An arginine on a loop of the target, a bacterial ASCH domain-containing protein, reaches out to an aspartate and a phenylalanine on the heavy chain of an antibody Fv. Every structure here, and every effect on binding, is computed rather than measured.

Target sequence: MDHVAILNKQWKIIPKLLNRQKTIESRWLKNRSAPWDRVRAGDVVYFKEAGEPVTLRAEVSGVEQYESLTSEKIKEIISLYGGEGKIFLNNPDNLDWFLPKRYCILIFIKNVSEIDPFHIDKLGYGTGAAWMCVGDINAVKKI

Starting Fv: VH: QVQLQQPGAEVVKPGASVRLSCKASGYTFTNSAMNWVKQRPGQGLEWIGNIDFRDGFVNHNEKFKSKATLTADTSSSTAYMQLSSLTSDDSAVYYCARHKGFSDLIAYWGQGTTLTVSS VL: DVQMTQSPASLSVSVGETVTITCRASENIGYKLAWYQQKQGKSPQLLVYAVTFLGAGVPSRFSGSGSGTQYSLKINSLQSEDFGSYYCQHINSSNTTFGSGTKLEIK

Predicted complex (target, then binder):
Amino acid sequence: MDHVAILNKQWKIIPKLLNRQKTIESRWLKNRSAPWDRVRAGDVVYFKEAGEPVTLRAEVSGVEQYESLTSEKIKEIISLYGGEGKIFLNNPDNLDWFLPKRYCILIFIKNVSEIDPFHIDKLGYGTGAAWMCVGDINAVKKI
Amino acid sequence: QVQLQQPGAEVVKPGASVRLSCKASGYTFTNSAMNWVKQRPGQGLEWIGNIDFRDGFVNHNEKFKSKATLTADTSSSTAYMQLSSLTSDDSAVYYCARHKGFSDLIAYWGQGTTLTVSS
Amino acid sequence: DVQMTQSPASLSVSVGETVTITCRASENIGYKLAWYQQKQGKSPQLLVYAVTFLGAGVPSRFSGSGSGTQYSLKINSLQSEDFGSYYCQHINSSNTTFGSGTKLEIK
Repeated sequence: MDHVAILNKQWKIIPKLLNRQKTIESRWLKNRSAPWDRVRAGDVVYFKEAGEPVTLRAEVSGVEQYESLTSEKIKEIISLYGGEGKIFLNNPDNLDWFLPKRYCILIFIKNVSEIDPFHIDKLGYGTGAAWMCVGDINAVKKI
Repeated sequence: QVQLQQPGAEVVKPGASVRLSCKASGYTFTNSAMNWVKQRPGQGLEWIGNIDFRDGFVNHNEKFKSKATLTADTSSSTAYMQLSSLTSDDSAVYYCARHKGFSDLIAYWGQGTTLTVSS
Repeated sequence: DVQMTQSPASLSVSVGETVTITCRASENIGYKLAWYQQKQGKSPQLLVYAVTFLGAGVPSRFSGSGSGTQYSLKINSLQSEDFGSYYCQHINSSNTTFGSGTKLEIK
């Protein structure tokens, strides 16, 4: 199954993916939504920055999902998986952004490669989607 | 049950190289990194670096970048560290230590190899 | 690089005493701190992770606390099996550091 991850330009994630520093994509949710229960090891993830073409491809090596998050569980996840190239933390002592979240998906990636750029059609996925479970990338690829 | 098997002792001459091994068993090895840690007699723990079994990517403590070469053989679940240009300062116990799953947490330790660099 | 400084470097104590070991990080490391116990002639063993979480099988007389740059390991009612060396560690897979160490000796 193919996916598209949409990245925040300001965090400069693309270089970190290419140099193998970033090995985890995380999604933190108030409600169960994509990619909850829809991403698995062996799936393919394509990366783009918002407003830019897709430029990277990677393989999912594993997935961990957490539900019914408590502040204690959030602290544990951040300590084990947080930091540069991992789950982003603006302030390592401040968990305020995470506290209202009830679901966490950790997506471990490997074999990151640069690909010829292409644009995608986001029709049907919503304009604010940060993750698209697309099935086949050719179904959303613009010519 | 995770187990990390290391040879108990190695004796080598100054100027030589040695390759230390660490064989992992009892868990999925391709989802974890293997760390190497140095401890000189009566001294603390010093992190050397790690190797990720998923793709062979290596992180080094800068102090050891020219001294230690980390490799892995995923088919045998074995990590290796080659130490070059050995001196008496390299005489130490060398531990391998494994992360818990995909996390950054070092949770499982080998029993260590005592390296003696002696003429 | 984060530097981890422990105090005291060594301590002579009696069974039944309460002991506090401290660890200071050179920068804010949040909850990314672990403690390891190393008995004489043995390999280190995970004791505490994420500041307050006990490792598997670790007795409840051990507790961790702290935040920012200052962290503590407390041992209530010290037992004879608790002496040895204790190390804090910055949880970081790309460039980790261990603390300088604290040796607990029986008085």

Numbering is sequential along each chain. Residues marked heavy or light belong to the antibody, and all others to the target. The arginine is Arg20. Nearby, a helical stretch from Glu72 to Tyr81 faces the light chain and CDR-H3. Each mutant is built on and compared with the incumbent, the best design so far.

Light Lys32, in CDR-L1, lies against Ser79 and Gly82 and hydrogen-bonds to their backbone. Is light Lys32 to Arg worth making?

Prediction: Probably, yes. A gain in binding is expected, and this mutant becomes the incumbent. The arginine keeps the positive charge and still rests on Ser79, but the hydrogen bonds are gone, so the contacts do not explain the gain.

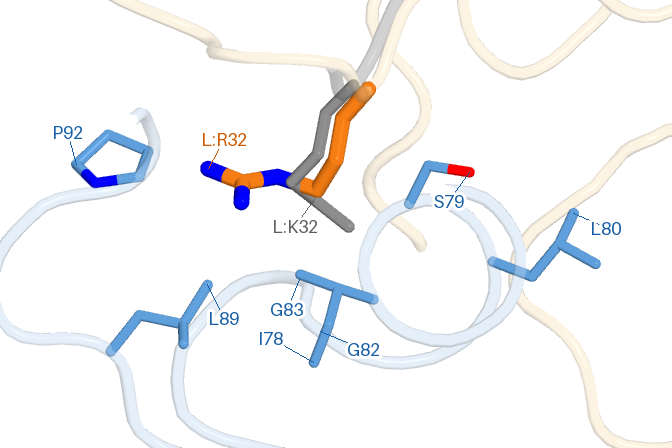
Light Lys32 to Arg near Ser79 and Gly82, with the old side chain gray, the new one orange and target residues blue. Only one of the repeated predictions is pictured each time, with dashes for its possible hydrogen bonds; a bond that most other predictions lack is treated as absent in the text.

Heavy Arg54, in CDR-H2, touches Ser61 and sits near the like charge of Arg20. Heavy Leu105, in CDR-H3, rests on Leu80. Is binding tighter or looser after changing both to Asp?

Prediction: Much looser, and the complex cannot be modelled reliably. A carboxylate is a poor partner for Leu80, which may outweigh any relief of repulsion near Arg20, but either substitution could be responsible.

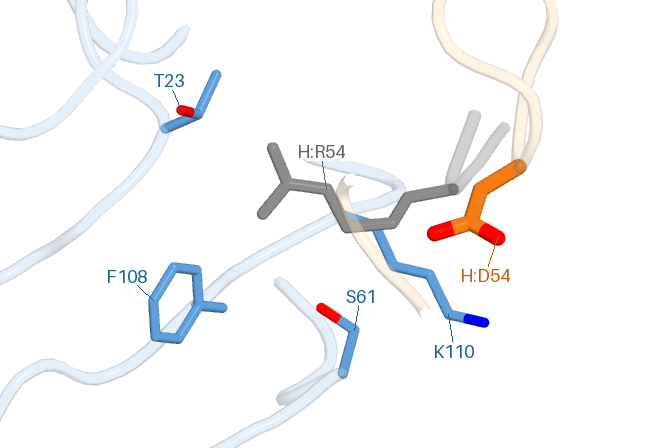
Heavy Arg54 to Asp, with Thr23, Ser61, Phe108 and Lys110.

Heavy Ser103 nestles against Leu80 and Tyr81, while light Tyr31 lies on Lys75 and Leu95. Is the mutant with heavy Ser103 to Gly and light Tyr31 to Ile expected to bind more strongly?

Prediction: No, far more weakly, with no dependable placement on the target. Glycine may loosen CDR-H3, and isoleucine lacks the ring's reach. Their effects cannot be separated.

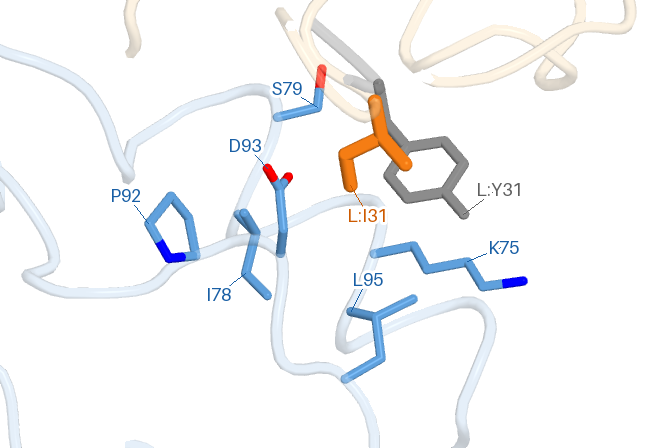
Light Tyr31 to Ile, with Lys75, Ser79 and Leu95.

Heavy Leu105 touches Leu80, and light Asn92, in CDR-L3, has no lasting contact with the target. Would heavy Leu105 to Tyr with light Asn92 to Asp pay off?

Prediction: Probably not; computed binding falls sharply and the docking becomes uncertain. Tyrosine may be too bulky beside Leu80, though this mutant alone cannot rule out the added charge.

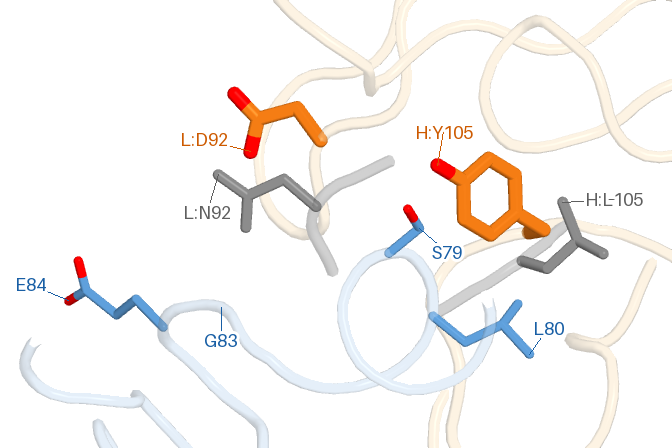
Heavy Leu105 to Tyr and light Asn92 to Asp, with Ser79, Leu80 and Glu84.

Heavy Asp55 forms a salt bridge with Arg20, and light Tyr31 covers Lys75 and Leu95. Tighter or looser after heavy Asp55 to Ser and light Tyr31 to Asp?

Prediction: Far looser, with no trustworthy arrangement of the chains on the target. Serine cannot supply the charge for the salt bridge, and aspartate offers little surface to Leu95. Either loss could matter.

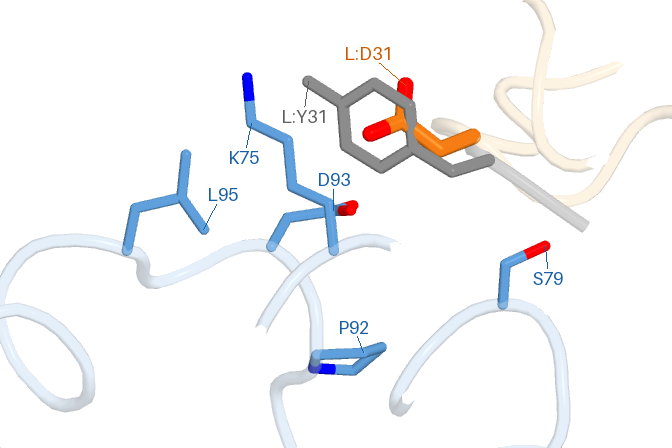
Light Tyr31 to Asp, with Lys75, Asp93 and Leu95.

Heavy Phe102, in CDR-H3, sits against Gly62 and Phe108, and light Tyr31 against Lys75 and Leu95. Should heavy Phe102 to Trp with light Tyr31 to Lys bind more strongly?

Prediction: No, it appears much weaker, and its position is unresolved. Tryptophan may fit poorly, and lysine could repel Lys75. Every mutant lacking light Tyr31 has fared badly, suggesting that the ring matters, although each carries a second substitution.

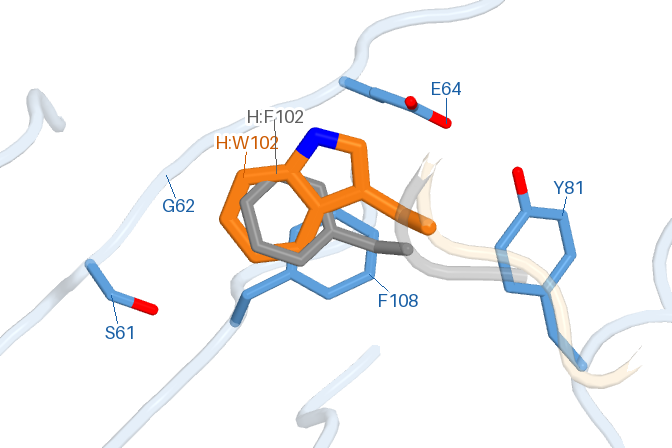
Heavy Phe102 to Trp, with Gly62, Tyr81 and Phe108.

Light Asn28, in CDR-L1, hydrogen-bonds to Asp93. Is light Asn28 to Thr worthwhile?

Prediction: Not for binding; little change is expected, and the incumbent stays. Threonine makes no persistent contact with the target, so that hydrogen bond seems dispensable.

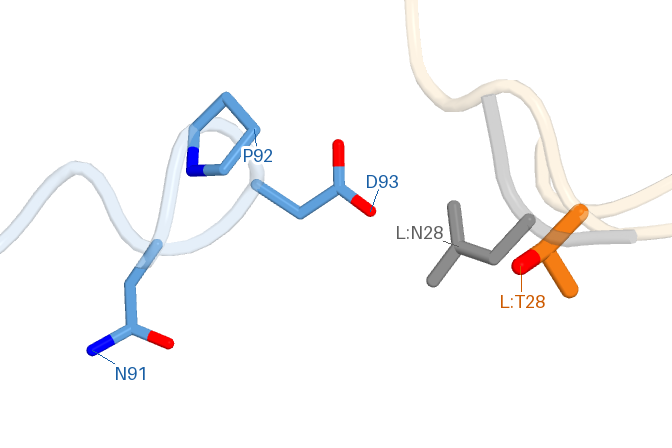
Light Asn28 to Thr, with Pro92 and Asp93.

Heavy Phe57, in CDR-H2, leans on Arg20, and heavy Phe102 on Gly62 and Phe108. Tighter or looser after heavy Phe57 to Tyr and heavy Phe102 to Arg?

Prediction: Tighter, and both substitutions enter the incumbent. Tyrosine keeps an aromatic face against Arg20. The new arginine still touches Phe108 and adds a salt bridge to Glu64. That bridge may help, but neither substitution is tested alone.

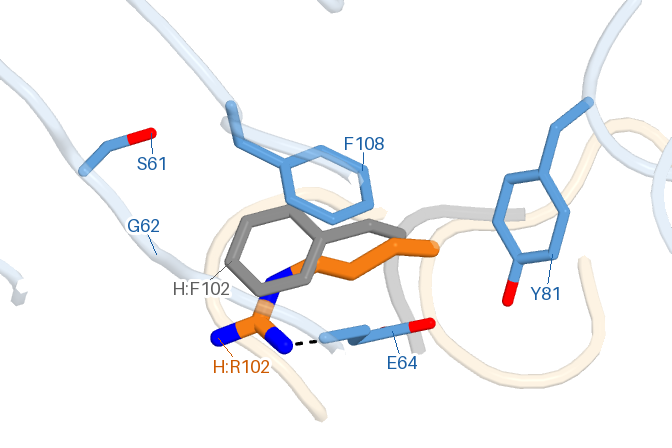
Heavy Phe102 to Arg, with Gly62, Glu64 and Phe108.

Heavy Asp55 pairs with the charge of Arg20, and light Asn28 hydrogen-bonds to Asp93. Does heavy Asp55 to Gln with light Asn28 to Lys give a stronger binder?

Prediction: No, it appears weaker. The glutamine only grazes Ile109, Lys110 and Asn111, and the lysine hardly reaches Asp93. Heavy Asp104 gains contact with Lys86, but the salt bridges from heavy Asp52 to Arg20 and from heavy Arg102 to Glu64 disappear. Since light position 28 has already tolerated a change, losing the acid beside Arg20 is the likelier cause.

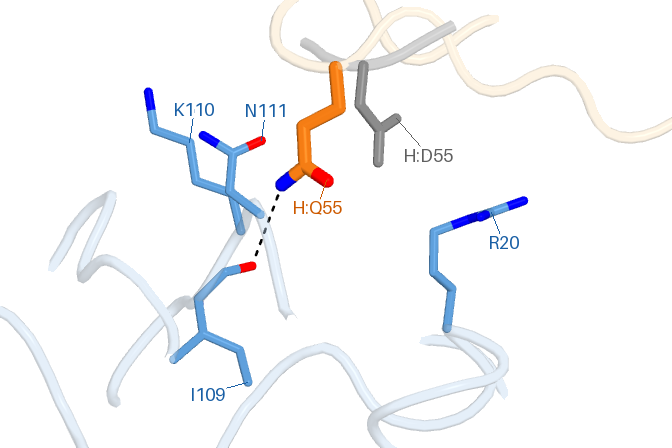
Heavy Asp55 to Gln, with Arg20, Ile109, Lys110 and Asn111.

Heavy Ser103 adjoins Leu80 and Tyr81, and light Asn28 bonds to Asp93. Is there anything to gain from heavy Ser103 to Asp with light Asn28 to Phe?

Prediction: Not in binding, which is expected to stay about level, so neither is kept. The aspartate still meets Leu80 and Tyr81, and the phenylalanine rests against Asp93. Both positions seem accommodating, unless opposing effects cancel.

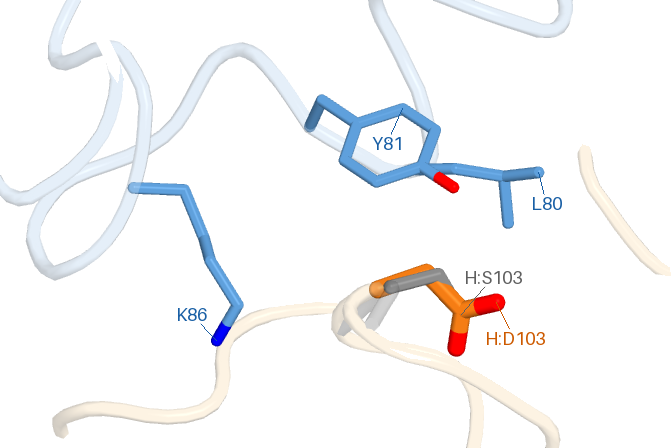
Heavy Ser103 to Asp, with Leu80, Tyr81 and Lys86.

Heavy Leu105 contacts Leu80, while light Ile91, in CDR-L3, just brushes Ser79. Tighter or looser after heavy Leu105 to Tyr and light Ile91 to His?

Prediction: Much looser, with no credible bound structure. Heavy Tyr105 has now accompanied a large drop with different partners, which hints that Leu80 favors a compact aliphatic neighbor. The histidine may also contribute.

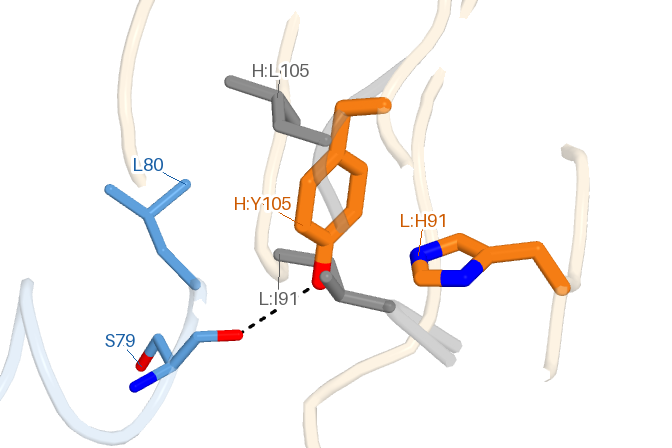
Heavy Leu105 to Tyr and light Ile91 to His, with Ser79 and Leu80.

Heavy Tyr57 lays its ring against Arg20. Is the heavy Tyr57 to Glu mutant predicted to bind more strongly?

Prediction: No, far more weakly. Despite its opposite charge, glutamate scarcely touches Arg20, and the salt bridges from heavy Asp52 to Arg20 and heavy Arg102 to Glu64 are lost. A flat ring, whether Phe or Tyr, probably holds the arginine where the neighboring acids can reach it.

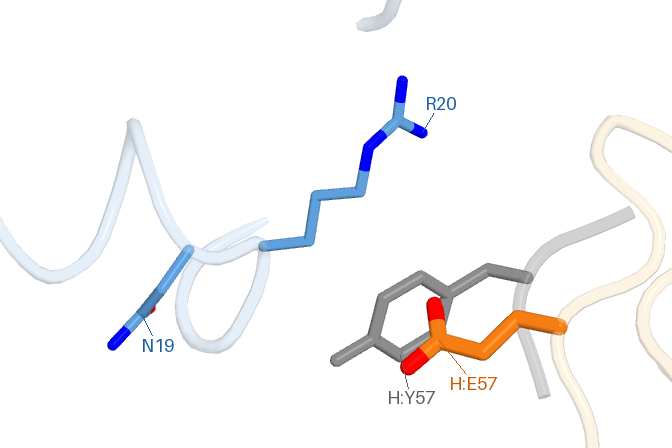
Heavy Tyr57 to Glu, with Asn19 and Arg20.

Light Phe53, in CDR-L2, lies across Glu72 and Glu76. Is light Phe53 to Glu worth trying?

Prediction: Probably not; binding is predicted to drop steeply, and the model cannot place the antibody with confidence. The substitution removes a broad contact surface and would set an acid beside two others, a likely source of repulsion.

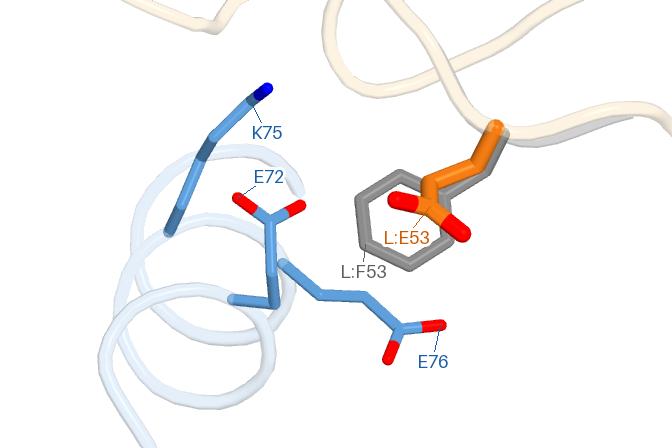
Light Phe53 to Glu, laid onto the earlier design's pose, with Glu72, Lys75 and Glu76.

Heavy Arg102 bridges to Glu64 and touches Phe108. Light Thr52, in CDR-L2, skims Glu72. Tighter or looser after heavy Arg102 to Tyr and light Thr52 to Asp?

Prediction: Tighter, and the incumbent takes both. The tyrosine gives up Glu64 but hydrogen-bonds to Thr23 and fits against Thr23, Ile24, Lys86 and Phe108. The aspartate forms a salt bridge with Lys75, despite the nearby charge of Glu72. Light Arg32 also gains a salt bridge to Asp93, and light Phe53 now touches Lys75. Broader packing and new charge pairs could both help, so neither substitution can claim the credit.

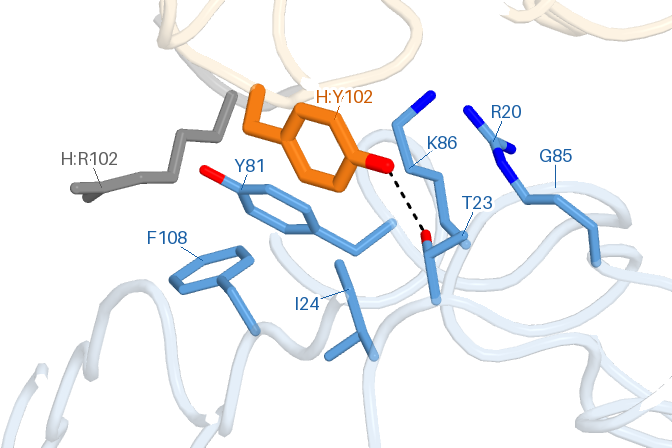
Heavy Arg102 to Tyr, with Thr23, Ile24, Lys86 and Phe108.

Light Asn92 now makes a glancing contact with Glu84. Does light Asn92 to Asp strengthen predicted binding?

Prediction: No, it appears comparable and is not kept. The aspartate stays at the fringe of Glu84, while light Arg32 trades its salt bridge with Asp93 for a hydrogen bond to the Ser79 backbone. This points to heavy Leu105 to Tyr as the trouble in their earlier pairing, though the background has since changed.

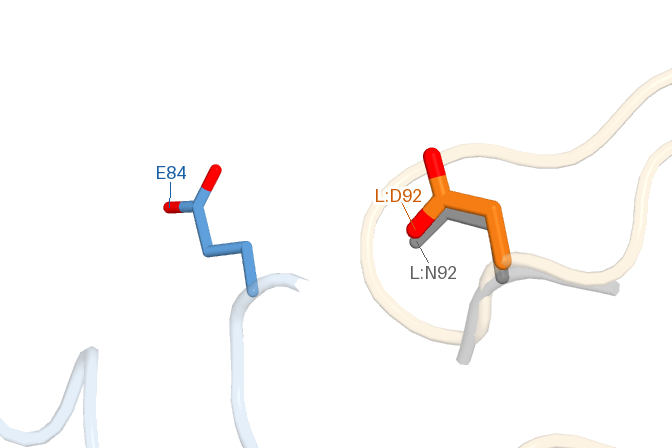
Light Asn92 to Asp, with Glu84.

Heavy Ser103 sits against Leu80 and Tyr81. Would heavy Ser103 to Thr be worth it?

Prediction: Not for binding; it is expected to be about the same, and the incumbent stands. Threonine touches the same residues, so its extra methyl group seems to fit without adding much.

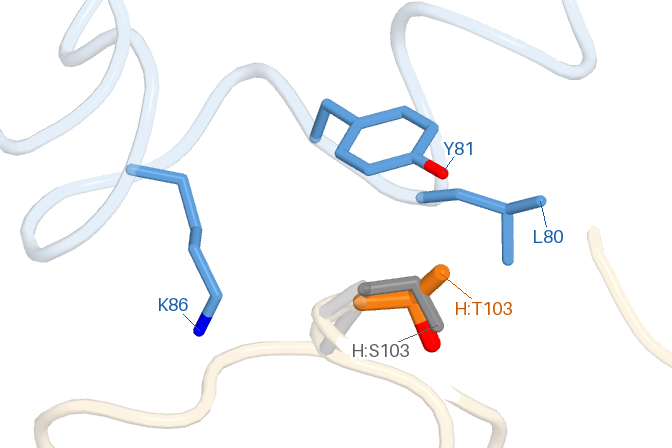
Heavy Ser103 to Thr, with Leu80, Tyr81 and Lys86.

The best design overall carries heavy Phe57 to Tyr, heavy Phe102 to Tyr, light Lys32 to Arg and light Thr52 to Asp. It is predicted to bind far better than the starting Fv, through a confidently modelled interface.

Final Fv: VH: QVQLQQPGAEVVKPGASVRLSCKASGYTFTNSAMNWVKQRPGQGLEWIGNIDFRDGYVNHNEKFKSKATLTADTSSSTAYMQLSSLTSDDSAVYYCARHKGYSDLIAYWGQGTTLTVSS VL: DVQMTQSPASLSVSVGETVTITCRASENIGYRLAWYQQKQGKSPQLLVYAVDFLGAGVPSRFSGSGSGTQYSLKINSLQSEDFGSYYCQHINSSNTTFGSGTKLEIK

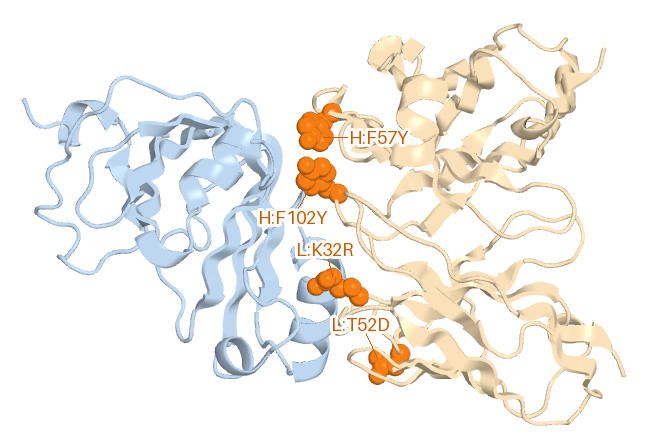
The whole final complex, with the target pale blue, the antibody pale orange and side chains that differ from the start as orange spheres.

Around Arg20, the predictions favor an aromatic ring at heavy position 57, accompanied by heavy Asp52 and Asp55. In CDR-H3, they favor tyrosine at heavy 102, reaching Thr23 and Phe108, and leucine at heavy 105 against Leu80. Heavy Asp104, never varied, bonds to the Leu80 backbone and pairs with Lys86.

Along the helix, the favored light chain offers rings: Tyr31 on Lys75 and Leu95, Phe53 over Glu72 and Glu76, and the untested Tyr49 against Glu76. Light Arg32 and Asp52 add charge partners for Asp93 and Lys75. Light positions 28 and 92 appear flexible, and heavy 103 accepts small polar side chains.

The clearest thing to avoid is an acid in place of the ring at heavy 57 or light 53. Paired substitutions also caution, less directly, against replacing light Tyr31, heavy Asp55 or heavy Leu105. On this target, the predictions favor charge pairs set alongside the aromatic contacts, with those rings kept in place.